Interviewer: The target is an MPN domain-containing protein from Sphingomonadales: MQVMLSSALHAQMLALAEVAHPHECCGLLFGDDGAIRRMQPVANVSDTPDRAFEIDPAALIAAERAMRQGGERLIGHYHSHPNGRAEPSPCDAASAAADGRLWLVIAGRAITGWRAQSAGALLGRFDPVDLVLAD

The starting antibody Fv, numbered sequentially along its heavy (HC) and light (LC) chains, is: VH: QVQLVQSGAEVKKPGASVKVSCKAFGYTFTDSDTHWVRQAPGQGLEWVGWIYDYNDYTRYAQKFQGRVTMTRDTSISTAYMELSRLRSDDTAVYYCARPHGNSNIRLASWGQGTMVTVSS VL: DIQMTQSPSSVSASVGDRVTIACQASQYIKNGVNWYQQRPGKAPQLLIYKASNLHSGVPSRFSGSGSGTDFTLTINSLQPEDFATYYCQQVFLGVFTFGGGTKLEIK

The predicted pose of the binder on its target:
């Protein structure tokens, strides 16, 4: 399956991840099933930000509320892996609900996309998504 | 060590266009973005824009939007910056620059600069 | 585009002095600041990236600090070769704006 991502957003994700290194960065993704249209950087509130992320719950609640009121559709999130591994970890898989949302993983100069599924190919949770730069 | 070699000095009249080249030696051109930075005589550095190595996407500082075009030819490891409708205040040294290694933000490799003089 | 304001615009100092140069961003940029040195007639050279990290081969007398909107470059024990102009650059938001520069003159 393909998901479109603008070159501007792609470049911004790479820059934000590098600025955050050696901490994980994270943020919210908005759009539809076929396209990521906007990103919202959020604080990583994990107690161990060098190897884990936790999205500020206030940001999640606000995004969910806005969507129910007719605003932008929250379609997933992104986070970075300072260790250079551009795919979800076993910890990511353990934390993921099988809700079909996008997980973008940023490592170095790579961004990979995944959907959280009940029986995904990776770690029993994640199916790969083909990220396509479209402008 | 990456080396960037730019085209020679140019003298132009107001209203003309100039195209500056930047040839890369020492690693694959397609692995790295190219940034363009200018410096008017006695003045500071001014970021003009960049061309993204993934798909030739360009982004320009607002001041140059509509007058600058950045392109590249990966077959000869060369990036180009073209500035149109030149004015006397476009007189500057124009540098190309590239990120260090696999960095997205560390501009560590710089060309020698190209002097562009706009005079009537 | 983000404005980057440097101060002072120039400074005179003696060999062995400690010099501090400030840079202020018009918006929050976390630690997304680079610092460059430019000698007369030469291309800029990267000194510091991500506010506080020394680029390879840069002498340890150079240091950077700051976060958010306020950043500093410090040169400890100034050397004759440090005569140059110094620039900050934001690298957090997509158009990579430079500060106006600080000219360092050695007495």
């Amino acid at each position: 399956m393909q998901v479109m991502l603008s070159s501007a957003l792609h470049a911004q994700m790479l820059a934000l991840a590098e600025v955050a290194h050696p901490h994980e960065c994270c943020g919210l993704l908005f759009g539809d099933d076929g396209a990521i249209r906007r990103m919202q950087p959020v604080a990583n509130v994990s107690d161990t930000p060098d190897r884990a992320f936790e999205i500020d719950p206030a940001a999640l609640i606000a995004a969910e509320r806005a969507m129910r009121q007719g605003g932008e559709r929250l379609i997933g999130h992104y986070h970075s892996h300072p260790n250079g591994r551009a795919e979800p970890s076993p910890c990511d898989a353990a934390s993921a609900a099988a809700d079909g949302r996008l997980w973008l993983v940023i490592a170095g100069r790579a961004i990979t996309g995944w959907r959280a599924q009940s029986a995904g190919a990776l770690l029993g949770r994640f199916d790969p998504v083909d990220l396509v730069l479209a402008d | 060590q990456v080396q960037l070699v730019q085209s020679g000095a140019e003298v132009k009249k107001p209203g003309a266009s100039v195209k500056v080249s930047c040839k890369a030696f020492g690693y694959t051109f397609t692995d790295s973005d190219t940034h363009w930075v200018r410096q008017a005589p006695g003045q500071g550095l001014e970021w003009v824009g960049w061309i993204y190595d993934y798909n030739d996407y360009t982004r320009y500082a607002q001041k140059f939007q509509g007058r600058v075009t950045m392109t590249r030819d990966t077959s000869i490891s060369t990036a180009y910056m073209e500035l149109s409708r030149l004015r006397s205040d476009d007189t500057a040294v124009y540098y190309c620059a590239r990120p260090h290694g696999n960095s997205n933000i560390r501009l560590a490799s710089w060309g020698q600069g190209t002097m562009v003089t706009v005079s009537s | 585009d983000i404005q980057m304001t440097q101060s002072p615009s120039s400074v005179s100092a003696s060999v062995g002095d400690r010099v501090t140069i400030a840079c202020q961003a018009s918006q929050y940029i976390k630690n997304g600041v680079n610092w460059y040195q430019q000698r007369p007639g030469k291309a800029p050279q990267l000194l510091i990236y991500k506010a506080s990290n020394l680029h390879s081969g840069v002498p340890s007398r150079f240091s950077g600090s700051g976060s958010g909107t306020d950043f500093t470059l410090t040169i400890n024990s100034l050397q004759p070769e440090d005569f140059a102009t110094y620039y900050c650059q934001q690298v957090f938001l997509g158009v990579f704006t430079f500060g106006g520069g600080t000219k360092l003159e050695i007495k």

Designer: All structures and outcomes here are computed, not measured.

Interviewer: What does the first trial, HC Y54D + LC N31S, do?

Designer: It gives a large predicted loss. HC Y54, in CDR-H2, rests against target H10, L14 and L133 and hydrogen-bonds to the backbone of target R109. LC N31, in CDR-L1, bonds to the backbone of target V19. The variant cannot be placed reliably, so its contacts are unknown, and this trial cannot separate the mutations.

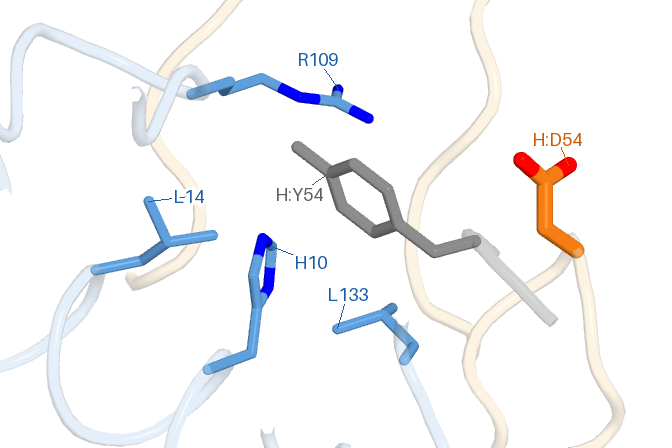
HC Y54D overlaid on the earlier pose near target H10, L14, R109 and L133, with the old side chain gray, the new one orange and target residues blue. In every panel, a dashed line is a polar contact in that particular model; some don't hold up in repeat predictions, and the text doesn't count them.

Interviewer: And HC Y52P + HC N104L?

Designer: Predicted binding is much weaker, with no dependable pose. HC Y52, in CDR-H2, lies against target S7 and A11 and hydrogen-bonds to target H10. HC N104, in CDR-H3, touches target L14 and bonds to target E18 through both backbone and side chain. Neither replacement can form side-chain hydrogen bonds, and proline may also distort its loop.

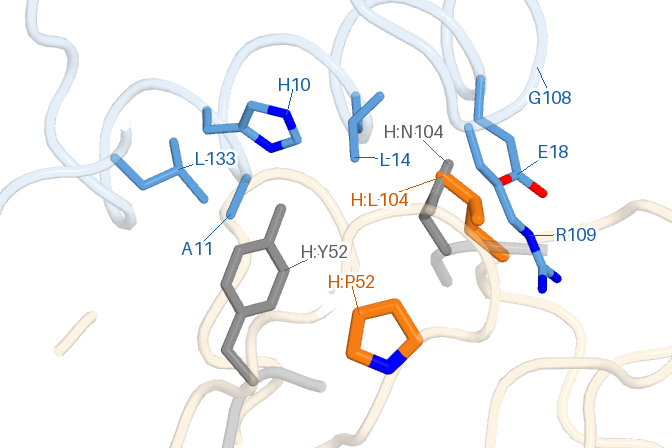
HC Y52P + HC N104L with target H10, A11, L14, E18 and R109.

Interviewer: How about HC Y52S + LC V91W?

Designer: That pair is computed to be strongly unfavorable, and its placement is uncertain. Serine probably cannot cover the stretch of target helix that HC Y52 does. LC V91, in CDR-L3, only grazes target A15 and V19, but there may be no room for tryptophan. Either mutation could be responsible.

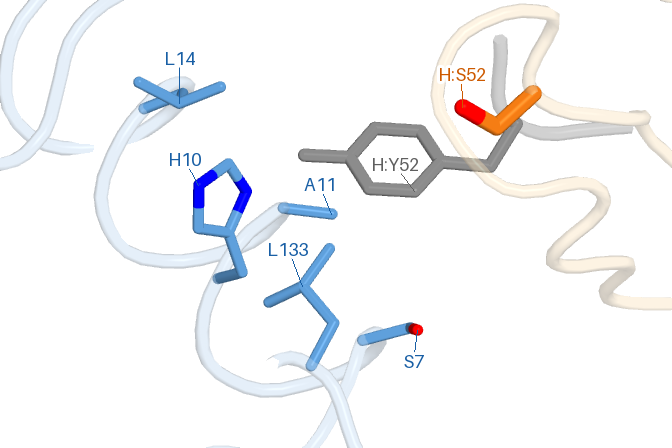
HC Y52S overlaid on the earlier pose beside target S7, H10 and A11.

Interviewer: What comes of HC Y54L + HC R106H?

Designer: A large predicted loss, without a trustworthy bound structure. Leucine keeps HC position 54 hydrophobic, but lacks the flat ring that meets target H10, L14 and L133. HC R106, in CDR-H3, just brushes target E18, though losing its positive charge near that acid could matter too.

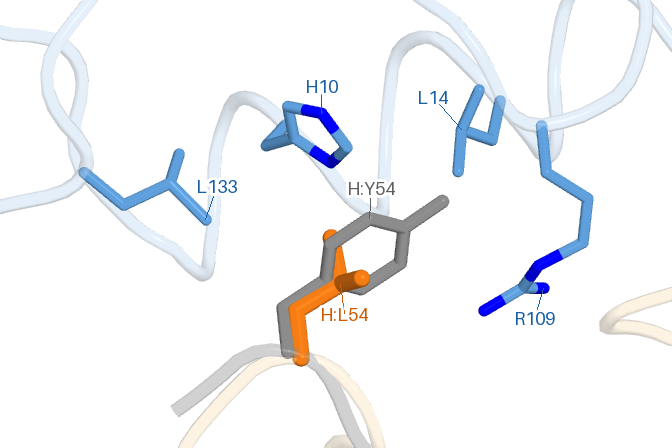
HC Y54L among target H10, L14, R109 and L133.

Interviewer: And the single mutation HC Y57S?

Designer: Predicted binding is far weaker. This CDR-H2 tyrosine covers target S7 and A8 in the helix and target D135 in a loop. No clear pose emerges with serine, which is presumably too small to span that patch.

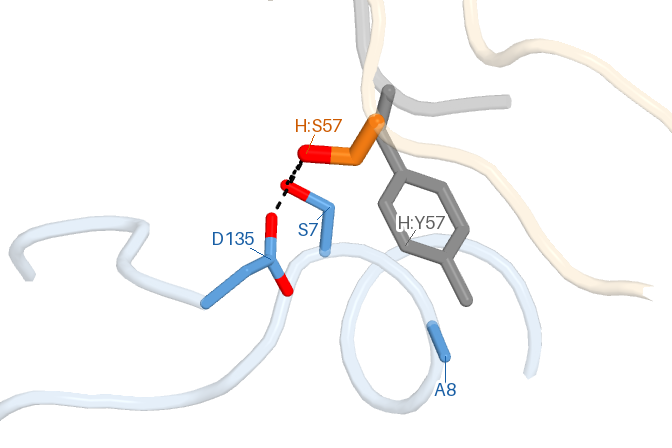
HC Y57S beside target S7, A8 and D135.

Interviewer: What happens with HC Y57K + HC N102R?

Designer: It is computed to be highly unfavorable, leaving the new contacts unresolved. Lysine could in principle pair with target D135, but gives up the ring over target S7 and A8. HC N102, in CDR-H3, leans on target R109, so arginine there may bring like charges together.

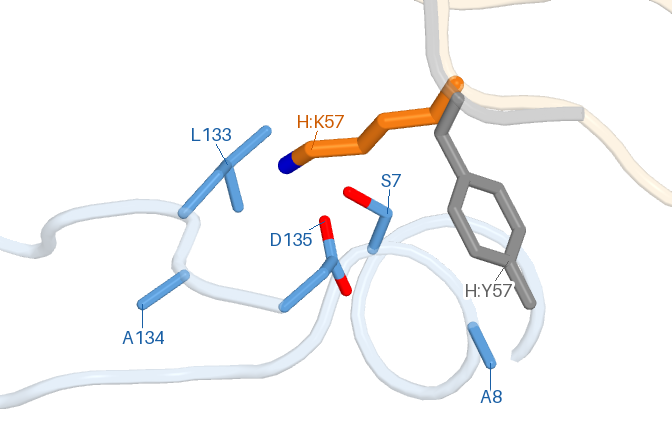
HC Y57K overlaid on the earlier pose near target S7, A8 and D135.

Interviewer: How does HC N104H fare?

Designer: It causes a large predicted loss by itself. Asparagine fits against target L14 while bonding to target E18. Histidine can also hydrogen-bond, so I suspect size and geometry matter here, although there is no reliable pose to confirm it.

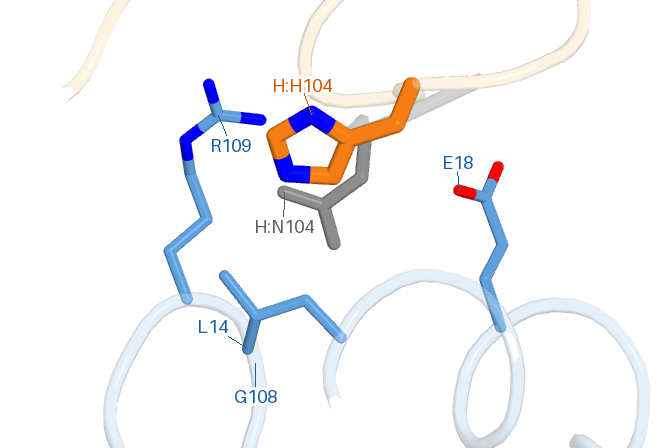
HC N104H with target L14, E18, G108 and R109.

Interviewer: What about HC Y54D alone?

Designer: Predicted binding is much weaker, so this mutation is damaging even without LC N31S. The variant finds no convincing placement. Aspartate removes the ring and would put a charge beside target L14 and L133, where shedding its water is probably costly.

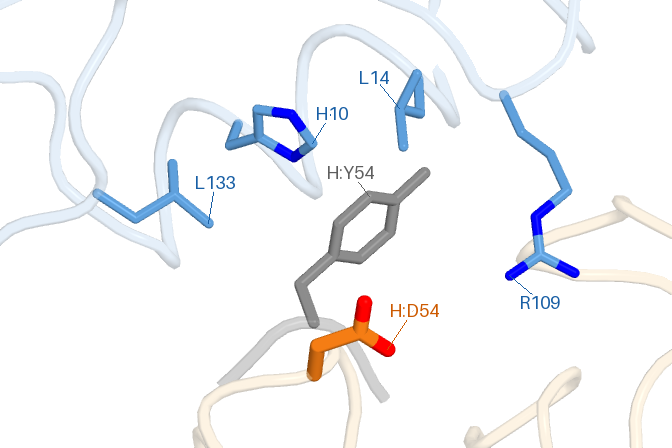
HC Y54D overlaid on the earlier pose among target H10, L14, R109 and L133.

Interviewer: And HC S103H + LC F92W?

Designer: Together they are computed to be very unfavorable. HC S103, in CDR-H3, hydrogen-bonds to target E18, and LC F92, in CDR-L3, contacts target L16. Both replacements are bulkier and might crowd the helix, but the pose is too uncertain to say.

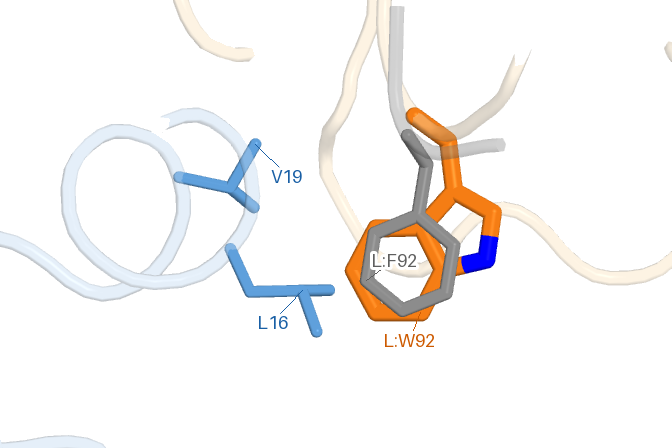
LC F92W beside target L16 and V19.

Interviewer: What does HC D53M + HC N102H do?

Designer: The predicted loss is large, and the starting design remains the running best. Both original residues meet target R109, with HC D53 in CDR-H2 forming a salt bridge. Uncharged methionine cannot replace that. This is a plausible cause, but no firm pose is available, and the histidine may contribute.

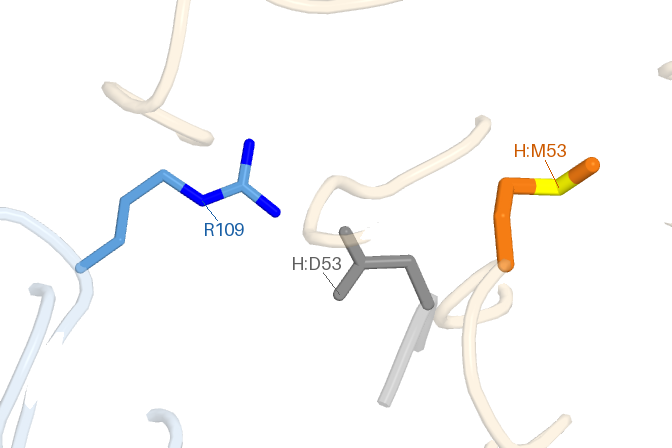
HC D53M overlaid on the earlier pose next to target R109.

Interviewer: How about LC N31R + LC F92L?

Designer: That brings a large predicted gain and becomes the running best. Where phenylalanine meets only target L16, LC L92 nestles against target A15, L16 and V19. LC R31 loses the asparagine's backbone bond to target V19 and only skims that residue. Elsewhere, LC K30 now touches target L16, while HC Y52 adds packing against target H10 and a hydrogen bond to the backbone of target A11. Branched leucine may fit this hydrophobic helix face better than a rigid ring, but neither mutation is tested alone, so the credit belongs to the pair.

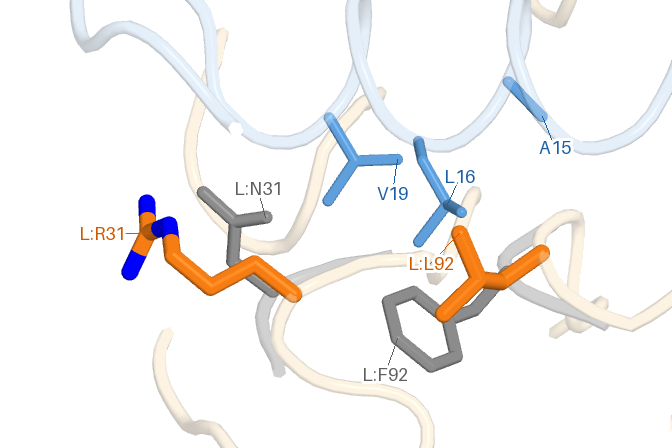
LC N31R + LC F92L with target A15, L16 and V19.

Interviewer: With that pair carried forward, what does HC Y52F do?

Designer: Predicted binding is far weaker than for the running best, and the pose becomes unreliable. The tyrosine contacts target S7, H10 and A11, with hydrogen bonds to target H10 and the target A11 backbone. Phenylalanine lacks only the hydroxyl, which suggests that hydrogen bonding through this group is important.

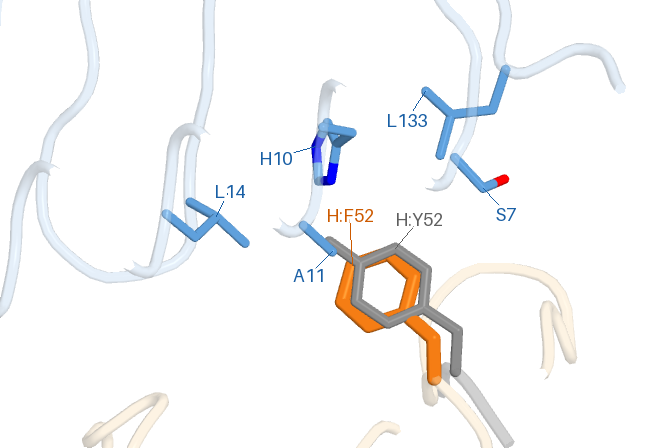
HC Y52F beside target S7, H10 and A11.

Interviewer: And HC N55G?

Designer: It is computed to be strongly unfavorable, so it is not kept. This CDR-H2 asparagine hydrogen-bonds to target S7, whereas glycine makes no lasting contact. Neighboring HC Y54 also loses its packing against target L14, perhaps because glycine loosens the loop.

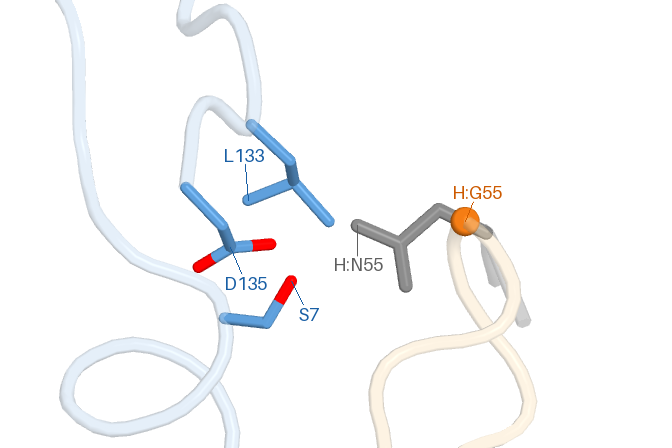
HC N55G near target S7, L133 and D135.

Interviewer: What comes of HC Y57W?

Designer: Predicted binding is stronger, making this the running best. Tryptophan covers target S7, A8 and D135, just as tyrosine does. HC Y54 also picks up packing against target L133, a contact seen in the starting design. The broader ring may cover its patch more fully, though its unchanged partners do not themselves explain the gain.

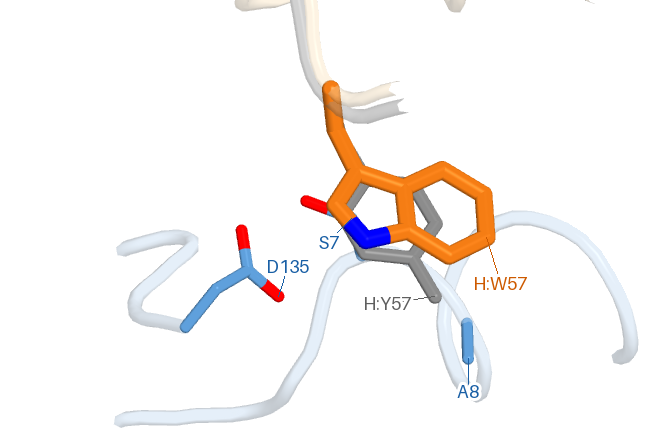
HC Y57W beside target S7, A8 and D135.

Interviewer: Which design is best overall?

Designer: The one carrying HC Y57W + LC N31R + LC F92L. It has a confidently modelled interface and a large predicted gain over the start: VH: QVQLVQSGAEVKKPGASVKVSCKAFGYTFTDSDTHWVRQAPGQGLEWVGWIYDYNDWTRYAQKFQGRVTMTRDTSISTAYMELSRLRSDDTAVYYCARPHGNSNIRLASWGQGTMVTVSS VL: DIQMTQSPSSVSASVGDRVTIACQASQYIKRGVNWYQQRPGKAPQLLIYKASNLHSGVPSRFSGSGSGTDFTLTINSLQPEDFATYYCQQVLLGVFTFGGGTKLEIK

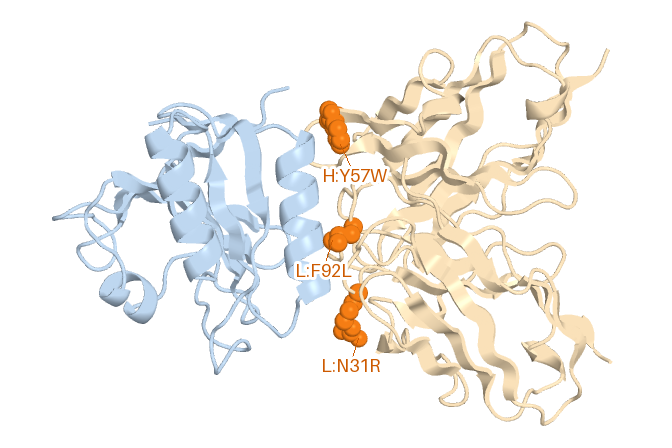
The whole final complex, with the target pale blue, the binder pale orange and the side chains that differ from the start as orange spheres.

Interviewer: So what does this target want from a binder?

Designer: The predictions favor aromatic CDR-H2 side chains along the helix from target S7 to L14: tyrosine with its hydroxyl at HC 52, tyrosine at HC 54 and tryptophan at HC 57. Between them, HC N55 supplies hydrogen bonds to target S7 and D135.

The target's charged residues take polar partners in the final model. HC D33 and HC D53 form salt bridges with target R109, while compact HC S103 and HC N104 bond to target E18. At the hydrophobic patch of target A15, L16 and V19, the predictions favor leucine at LC 92, together with arginine at LC 31.

They argue against phenylalanine at HC 52, aspartate at HC 54, glycine at HC 55, serine at HC 57 and histidine at HC 104. The other mutations in designs with predicted losses appear only in pairs, so their individual effects remain uncertain.